# Editing a minibinder against a recombinase catalytic domain

The starting design is a 65-residue, three-helix minibinder that lies against a mostly helical surface of its target, a resolvase/invertase-type recombinase catalytic domain-containing protein from Actinomycetes. All structures and binding outcomes here are computed predictions, not experimental measurements.

Target sequence, possibly one domain of the protein: MHQPRPPSRTAVVYLCTTVHTAPQPLVAACRAYADVRGWRVVDVQHDDTGQSDPTNPRERPALARAIETLRTTDASVLVTVSPEMISPLATELGQVTNRVVDAGGFIHTMGWASAQLLNRRSA

Starting design: SNIEEDIRELILLAEKFYDDVEEMTKKEKKKLVKKIKKKKKKVMKYFRKNGISPDFMLDILAFLN

Predicted starting complex, target first:
């Protein structure tokens, strides 16, 4: 008779931490945030390489897998905690943002939550 | 219960505050603020215990300082 309403978006969670940080609290935060938005999380990708810096660039294979999920599935949102998880370096942040957009998605950070709350609109 | 549920509740309470604050009574607002601060403290404690910088959750965790 009645089907549940489908989620409004399909999401990939991406996190970048050091090896010293358990990712589970941040995964929980991203999943909770997506649940409030009605977003279905189909993929969780985690790099433990630490943040990029200009003197020691690091490969981030989980970020690449997250972007590939956007490219090859109906996922449209890459959810992460803050822009720093993508990169604290403005050039790299822009480059990754372009890769995400080229894959058919967009980055959504939980750090923008107060801006969205002030606007009172879903994204 | 689990931390995911605590974070979800914190987000919902914060959104309720922004959505409804102009139509709330003083009593309702005060009660909501107390709930938000209590849940925020619990989530902040859990993040700190696990080495999570408050800067990652700055907007939500700075709410109602």

On binder helix 1, E4, I7, R8, I11 and L12 follow the target helix from A28 to V36. Binder R8 and E15 form salt bridges with target D35 and R37, respectively, while binder Y18 reaches target L117 and L118. On binder helix 2, Y46, F47 and N50 gather around target P25. The binder's loop residue I52 and helix 3 residue F56 meet target L26.

Every edit below is made in the binder.

## 1. E4Q

Binder E4 rests against target A28, R31 and A32. With glutamine, predicted binding is essentially unchanged, and the edit is set aside. The same neighbours remain, suggesting that the negative charge adds little.

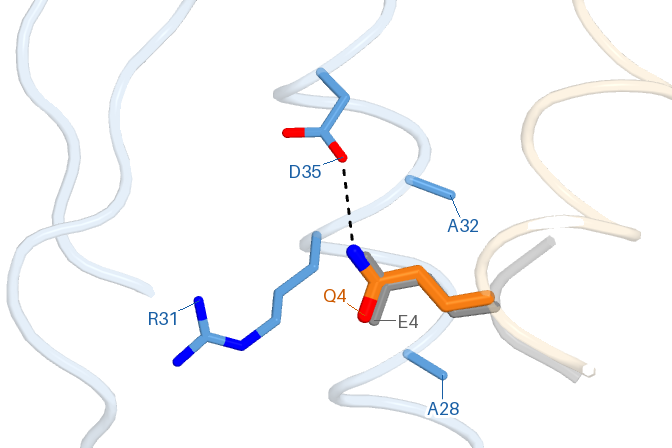
E4Q near target A28, R31, A32 and D35, with the old side chain gray, the new orange and target residues blue. In every panel, a dashed line is a polar contact in that particular model; the text goes by what most predictions agree on, which may be fewer bonds.

## 2. E4Q, I11L

E4Q returns with an edit to binder I11, which touches target A32, Y33 and V36. The modelled interaction gets stronger, and both edits are kept. The binder shifts: its L11 retains target Y33 and V36, while its E15 loses the salt bridge. Since E4Q alone is neutral, leucine's shape probably supplies the gain.

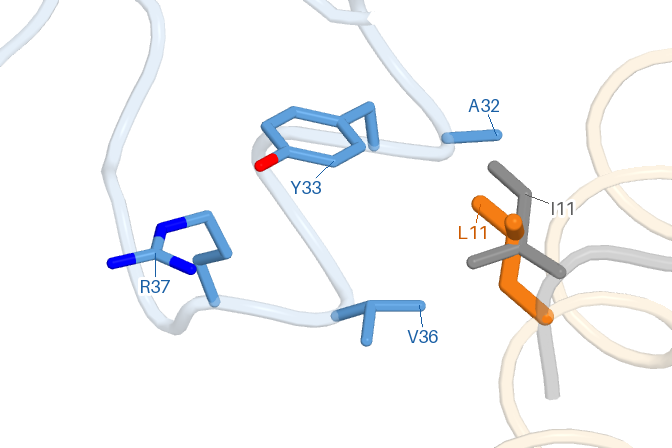
I11L beside target A32, Y33, V36 and R37.

## 3. I52L, I60F, F63A

Binder I52 touches target T21, P25 and L26; on helix 3, I60 meets target M110 and F63 target L118. This variant is predicted to impair binding and is dropped. It has no reliable placement, so contacts cannot explain the loss.

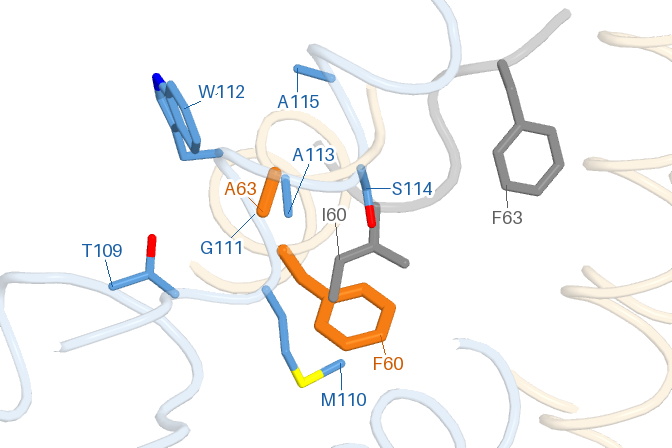
I60F and F63A, laid onto the earlier design's pose, beside target T109 to A115.

## 4. I7Y, I60V

Binder I7, against target A29 and A32, becomes aromatic, while binder I60, against target M110, shrinks. The modelled interaction gets much weaker, and variant 2 remains the best design so far. The pose is uncertain, and neither edit can be blamed individually.

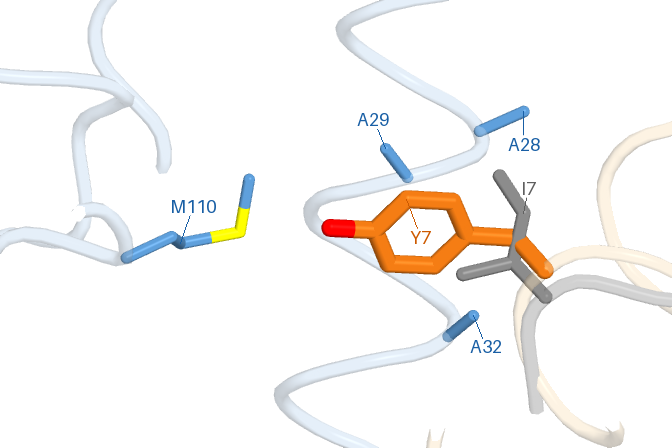
I7Y among target A28, A29, A32 and M110.

## 5. R8K, Y46V, I52V, I60V

Binder R8 pairs with target D35, Y46 touches target P25, I52 spans target T21, P25 and L26, and I60 meets target M110. Shrinking all four is predicted to improve binding, so the set carries forward.

In a shifted pose, binder K8 keeps the salt bridge, V46 only grazes target P25, V52 touches target L26, and V60 meets target A29 and V81. The backbones of binder N50 and G51 gain hydrogen bonds to target A22 and T21, respectively. Together, the smaller side chains may let this turn settle closer.

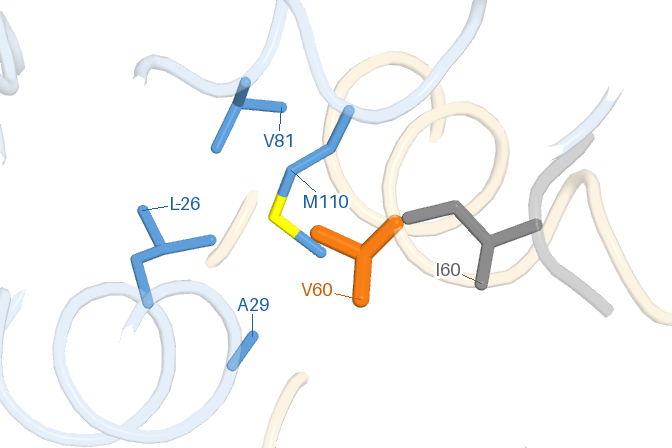
I60V near target L26, A29, V81 and M110, with the old binder laid onto the new pose.

## 6. F56Y

This edit adds a hydroxyl to binder F56, which lies against target V81 and M85. The modelled interaction weakens, so phenylalanine stays. Tyrosine keeps those neighbours, adds target L26 and hydrogen-bonds to target Q51, but that may not repay the cost of burying a polar group.

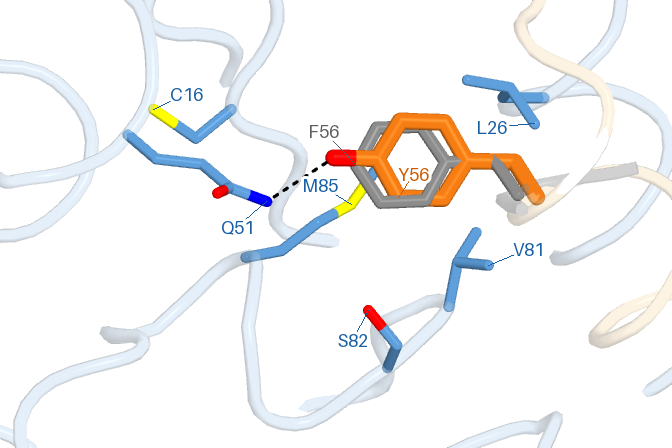
F56Y amid target L26, Q51, V81 and M85.

## 7. V52S

Binder V52 leans on target L26. Serine is predicted to impair binding greatly and is discarded. It makes only glancing contact, and as the binder shifts, its F56 loses target M85 and its V60 loses target V81. A nonpolar loop residue here may help seat helix 3.

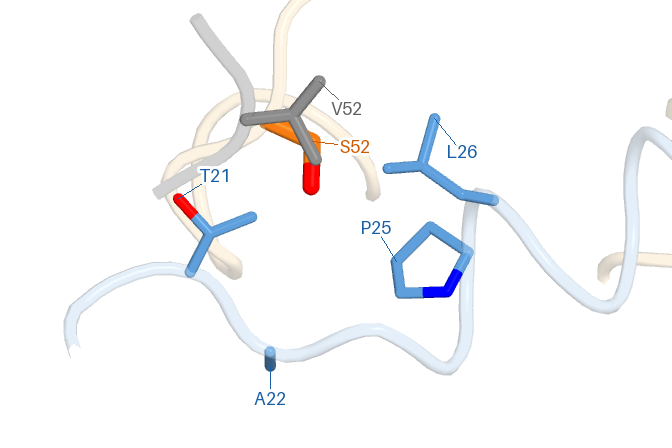
V52S beside target T21, A22, P25 and L26.

## 8. V46R

Binder V46 just brushes target P25. With arginine, the modelled interaction gets far weaker, so valine stays. No dependable pose emerges; a long, charged side chain may suit the surroundings of this proline poorly.

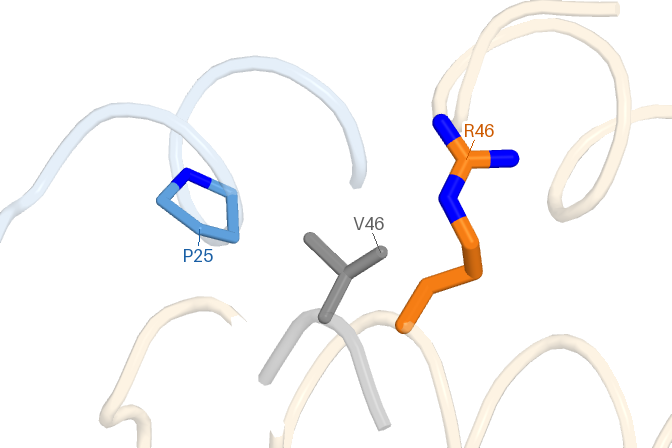
V46R next to target P25.

## 9. Y18R, F47N, D59L

Binder Y18 currently touches target R121, F47 touches target P25, and D59 sits against target S82, near the like charge of target E84. Predicted binding is severely impaired, leaving variant 5 the best design so far. The placement is unresolved, though losing the aromatic cover on target P25 could contribute.

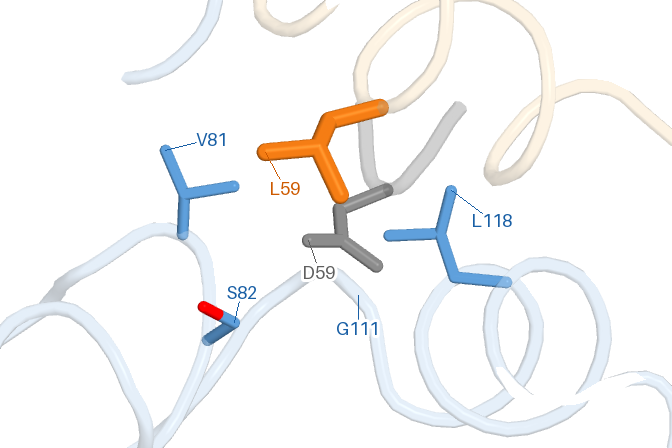
D59L with target V81, S82, G111 and L118.

## 10. K16R

Binder K16, on helix 1, makes no lasting target contact. Arginine is predicted to improve binding and is adopted. It has no lasting contact either, so the interface does not explain the gain.

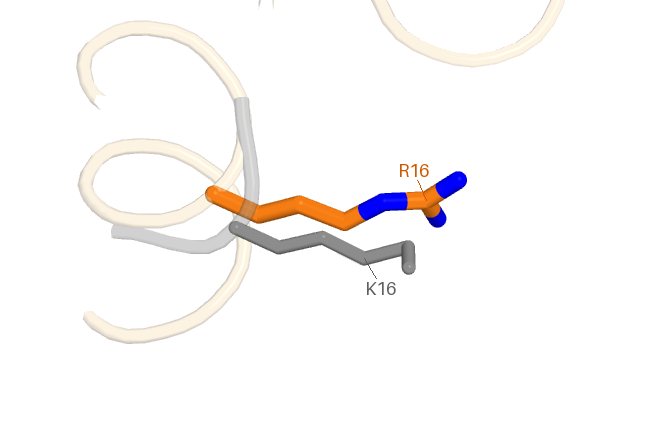
K16R, with no target residue close enough to draw.

## 11. I3L, I7Y, F56V

Binder I3 skims target P25 and A28, I7 touches target A29 and A32, and F56 meets target V81 and M85. The modelled interaction strengthens, and all three edits carry forward.

Binder L3 now sits firmly on target P25 and A28, Y7 additionally reaches target M110, and V56 meets target L26. Better coverage of this nonpolar surface is a plausible reason. Both edits from variant 4 are now present, which suggests that their effect depends on the surrounding residues.

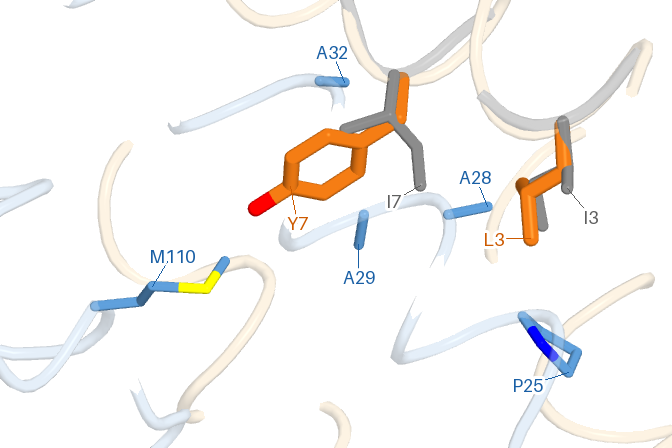
I7Y and I3L against target P25, A28, A29, A32 and M110.

## 12. L3P, Q4E, K37L, F63P

Binder L3 touches target P25 and A28, Q4 touches target A28, R31 and A32, and F63 touches target S114 and L118; binder K37 has no regular partner. The set is predicted to impair binding sharply and is dropped. Binder P3 hardly reaches target A28, E4 keeps its neighbours, and P63 meets target Y33 and M110. Lost leucine packing may matter, but no edit is isolated.

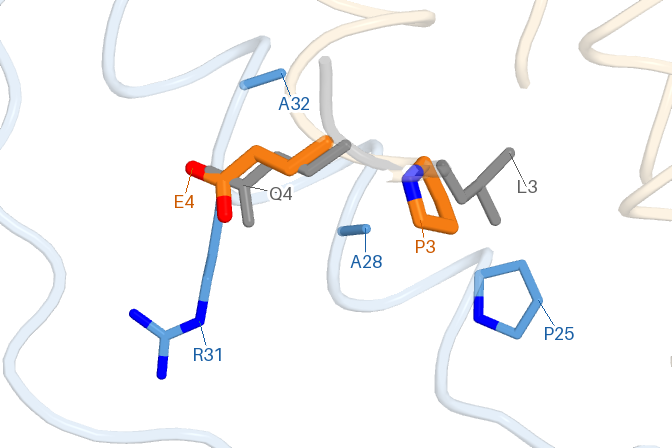
Q4E and L3P near target P25, A28, R31 and A32.

## 13. Q4F, A14Q, Y18I, D59I

Binder Q4 lies along target A28, R31 and A32, and D59 against target S82. Binder Y18 touches target L118, which binder A14 only grazes. The modelled interaction gets much weaker, and nothing is kept. Without a trustworthy pose, the cause stays open.

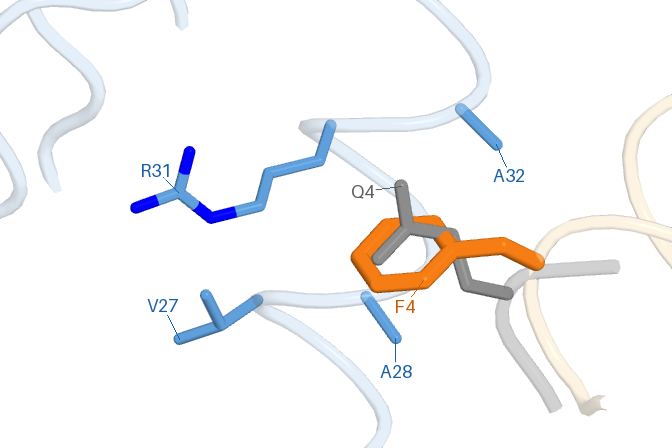
Q4F beside target V27, A28, R31 and A32.

## 14. Y7I, N50D, D59E

Binder Y7 spans target A29, A32 and M110, N50 meets target A22 and P25, and D59 meets target S82. Predicted binding falls steeply, so variant 11 remains the best design so far. Binder I7 misses target M110, D50 keeps its backbone hydrogen bond but loses packing against target A22, and E59 retains target S82. Either packing loss could contribute.

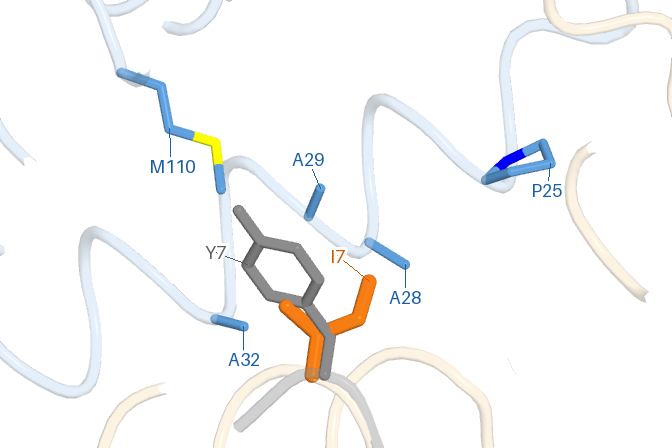
Y7I among target P25, A28, A29, A32 and M110.

## 15. L3W, G51A

Binder L3 covers target P25 and A28, while the backbone of binder G51 hydrogen-bonds to target T21. Enlarging both is predicted to impair binding heavily, and neither edit is kept. The pose is unclear; tryptophan may crowd the surface, or alanine may strain the glycine turn.

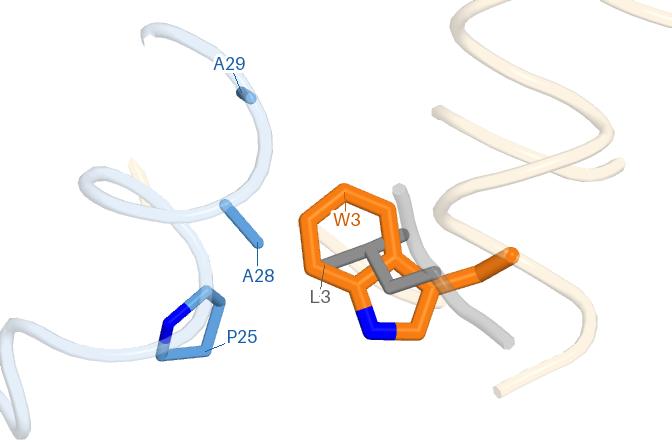
L3W near target P25, A28 and A29.

## 16. Y18W

Binder Y18 rests on target L118. The modelled interaction holds about level, and tyrosine stays. Tryptophan touches the same leucine, so its larger ring system seems to add little.

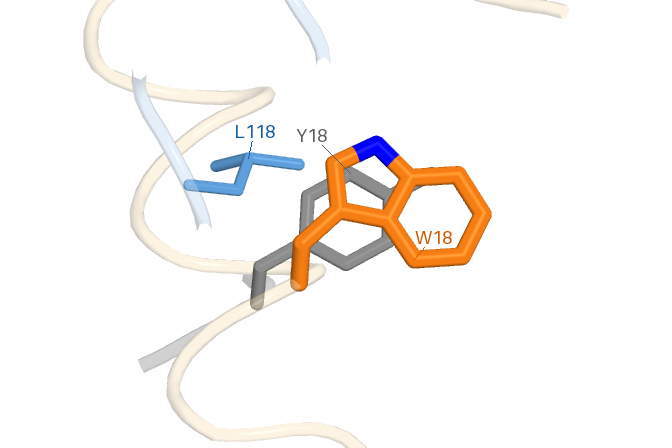
Y18W next to target L118.

## 17. Y7D

Binder Y7 bridges target A29, A32 and M110. Aspartate makes the modelled interaction far weaker and is rejected. The binder cannot be placed reliably, probably because a short, charged side chain suits this nonpolar patch poorly.

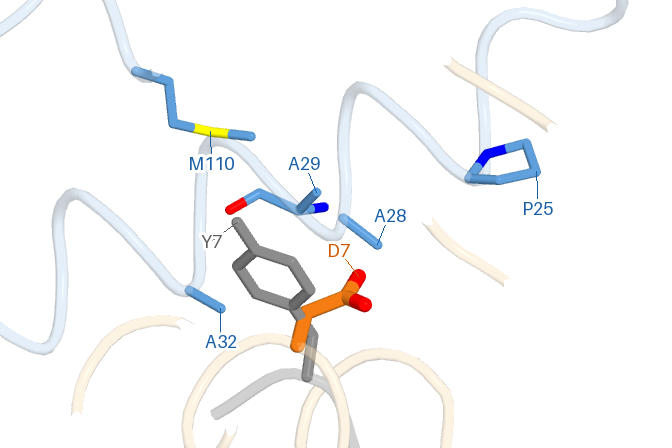
Y7D with target P25, A28, A29, A32 and M110.

## 18. V33E

Binder V33, on helix 2, has no persistent target contact. The edit is predicted to improve binding, giving a new best design so far. Glutamate also lacks such contact, so the interface offers no explanation; it might stabilize this lysine-rich helix.

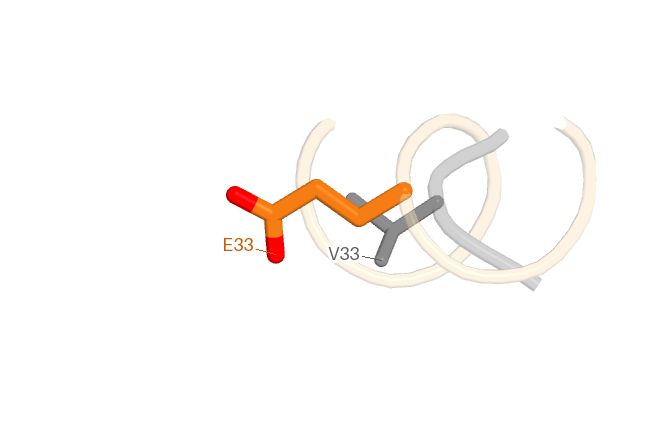
V33E, with no target residue near enough to show.

## 19. R48N, D59S, F63P

Binder R48 has no stable target partner, D59 touches target S82 near target E84, and F63 touches target S114. Predicted binding is about the same, and the edits are left out. Binder S59 meets target V81, and P63 meets target Y33 and M110. Relief of charge repulsion might offset a cost elsewhere.

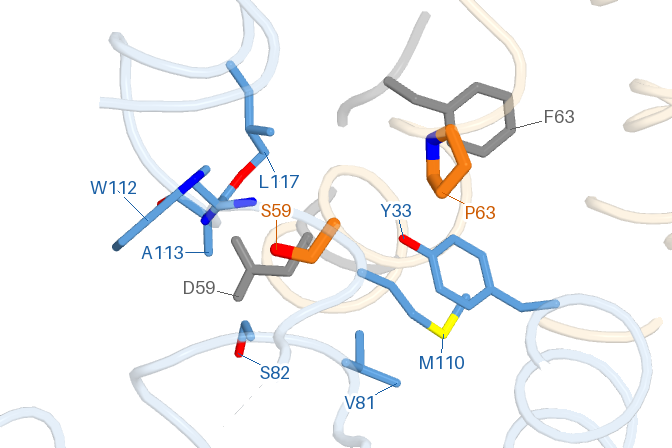
D59S and F63P near target Y33, V81, S82 and M110.

## The final design and what the target wants

The best design overall is variant 18, with far stronger predicted binding than the start. It carries I3L, E4Q, I7Y, R8K, I11L, K16R, V33E, Y46V, I52V, F56V and I60V.

Final design: SNLQEDYKELLLLAERFYDDVEEMTKKEKKKLEKKIKKKKKKVMKVFRKNGVSPDVMLDVLAFLN

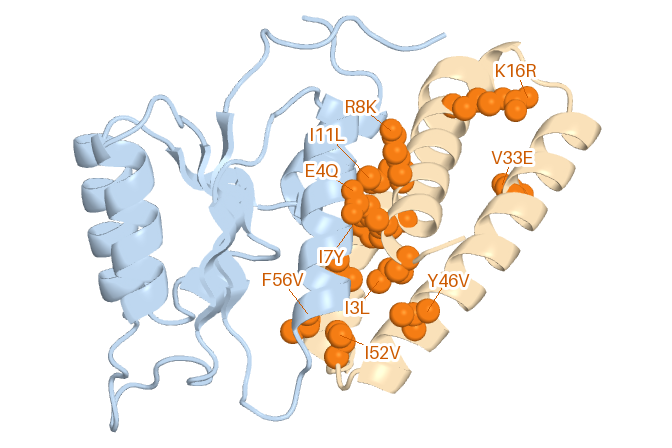
The final complex, with the target pale blue, the binder pale orange and side chains that differ from the start as orange spheres.

The predictions favor a largely nonpolar face on binder helix 1: leucine at 3 against target P25 and A28, tyrosine at 7 across target A29, A32 and M110, and leucine at 11 against target Y33 and V36. A positive residue at binder position 8 pairs with target D35. Binder position 4 accepts glutamate or glutamine in the starting design, and position 18 accepts tyrosine or tryptophan.

Around target P25, L26, V81 and M85, they favor binder F47 together with compact valines at 52, 56 and 60, while the binder's N50–G51 backbone hydrogen-bonds to target A22 and T21. Many of these residues arrive in groups, so they are best read as a combination. Binder R16 and E33 are favored without steady target contact.

The predictions argue against aspartate at binder position 7, arginine at 46, serine at 52 and tyrosine at 56, each of which brings charge or polarity toward a mostly nonpolar surface.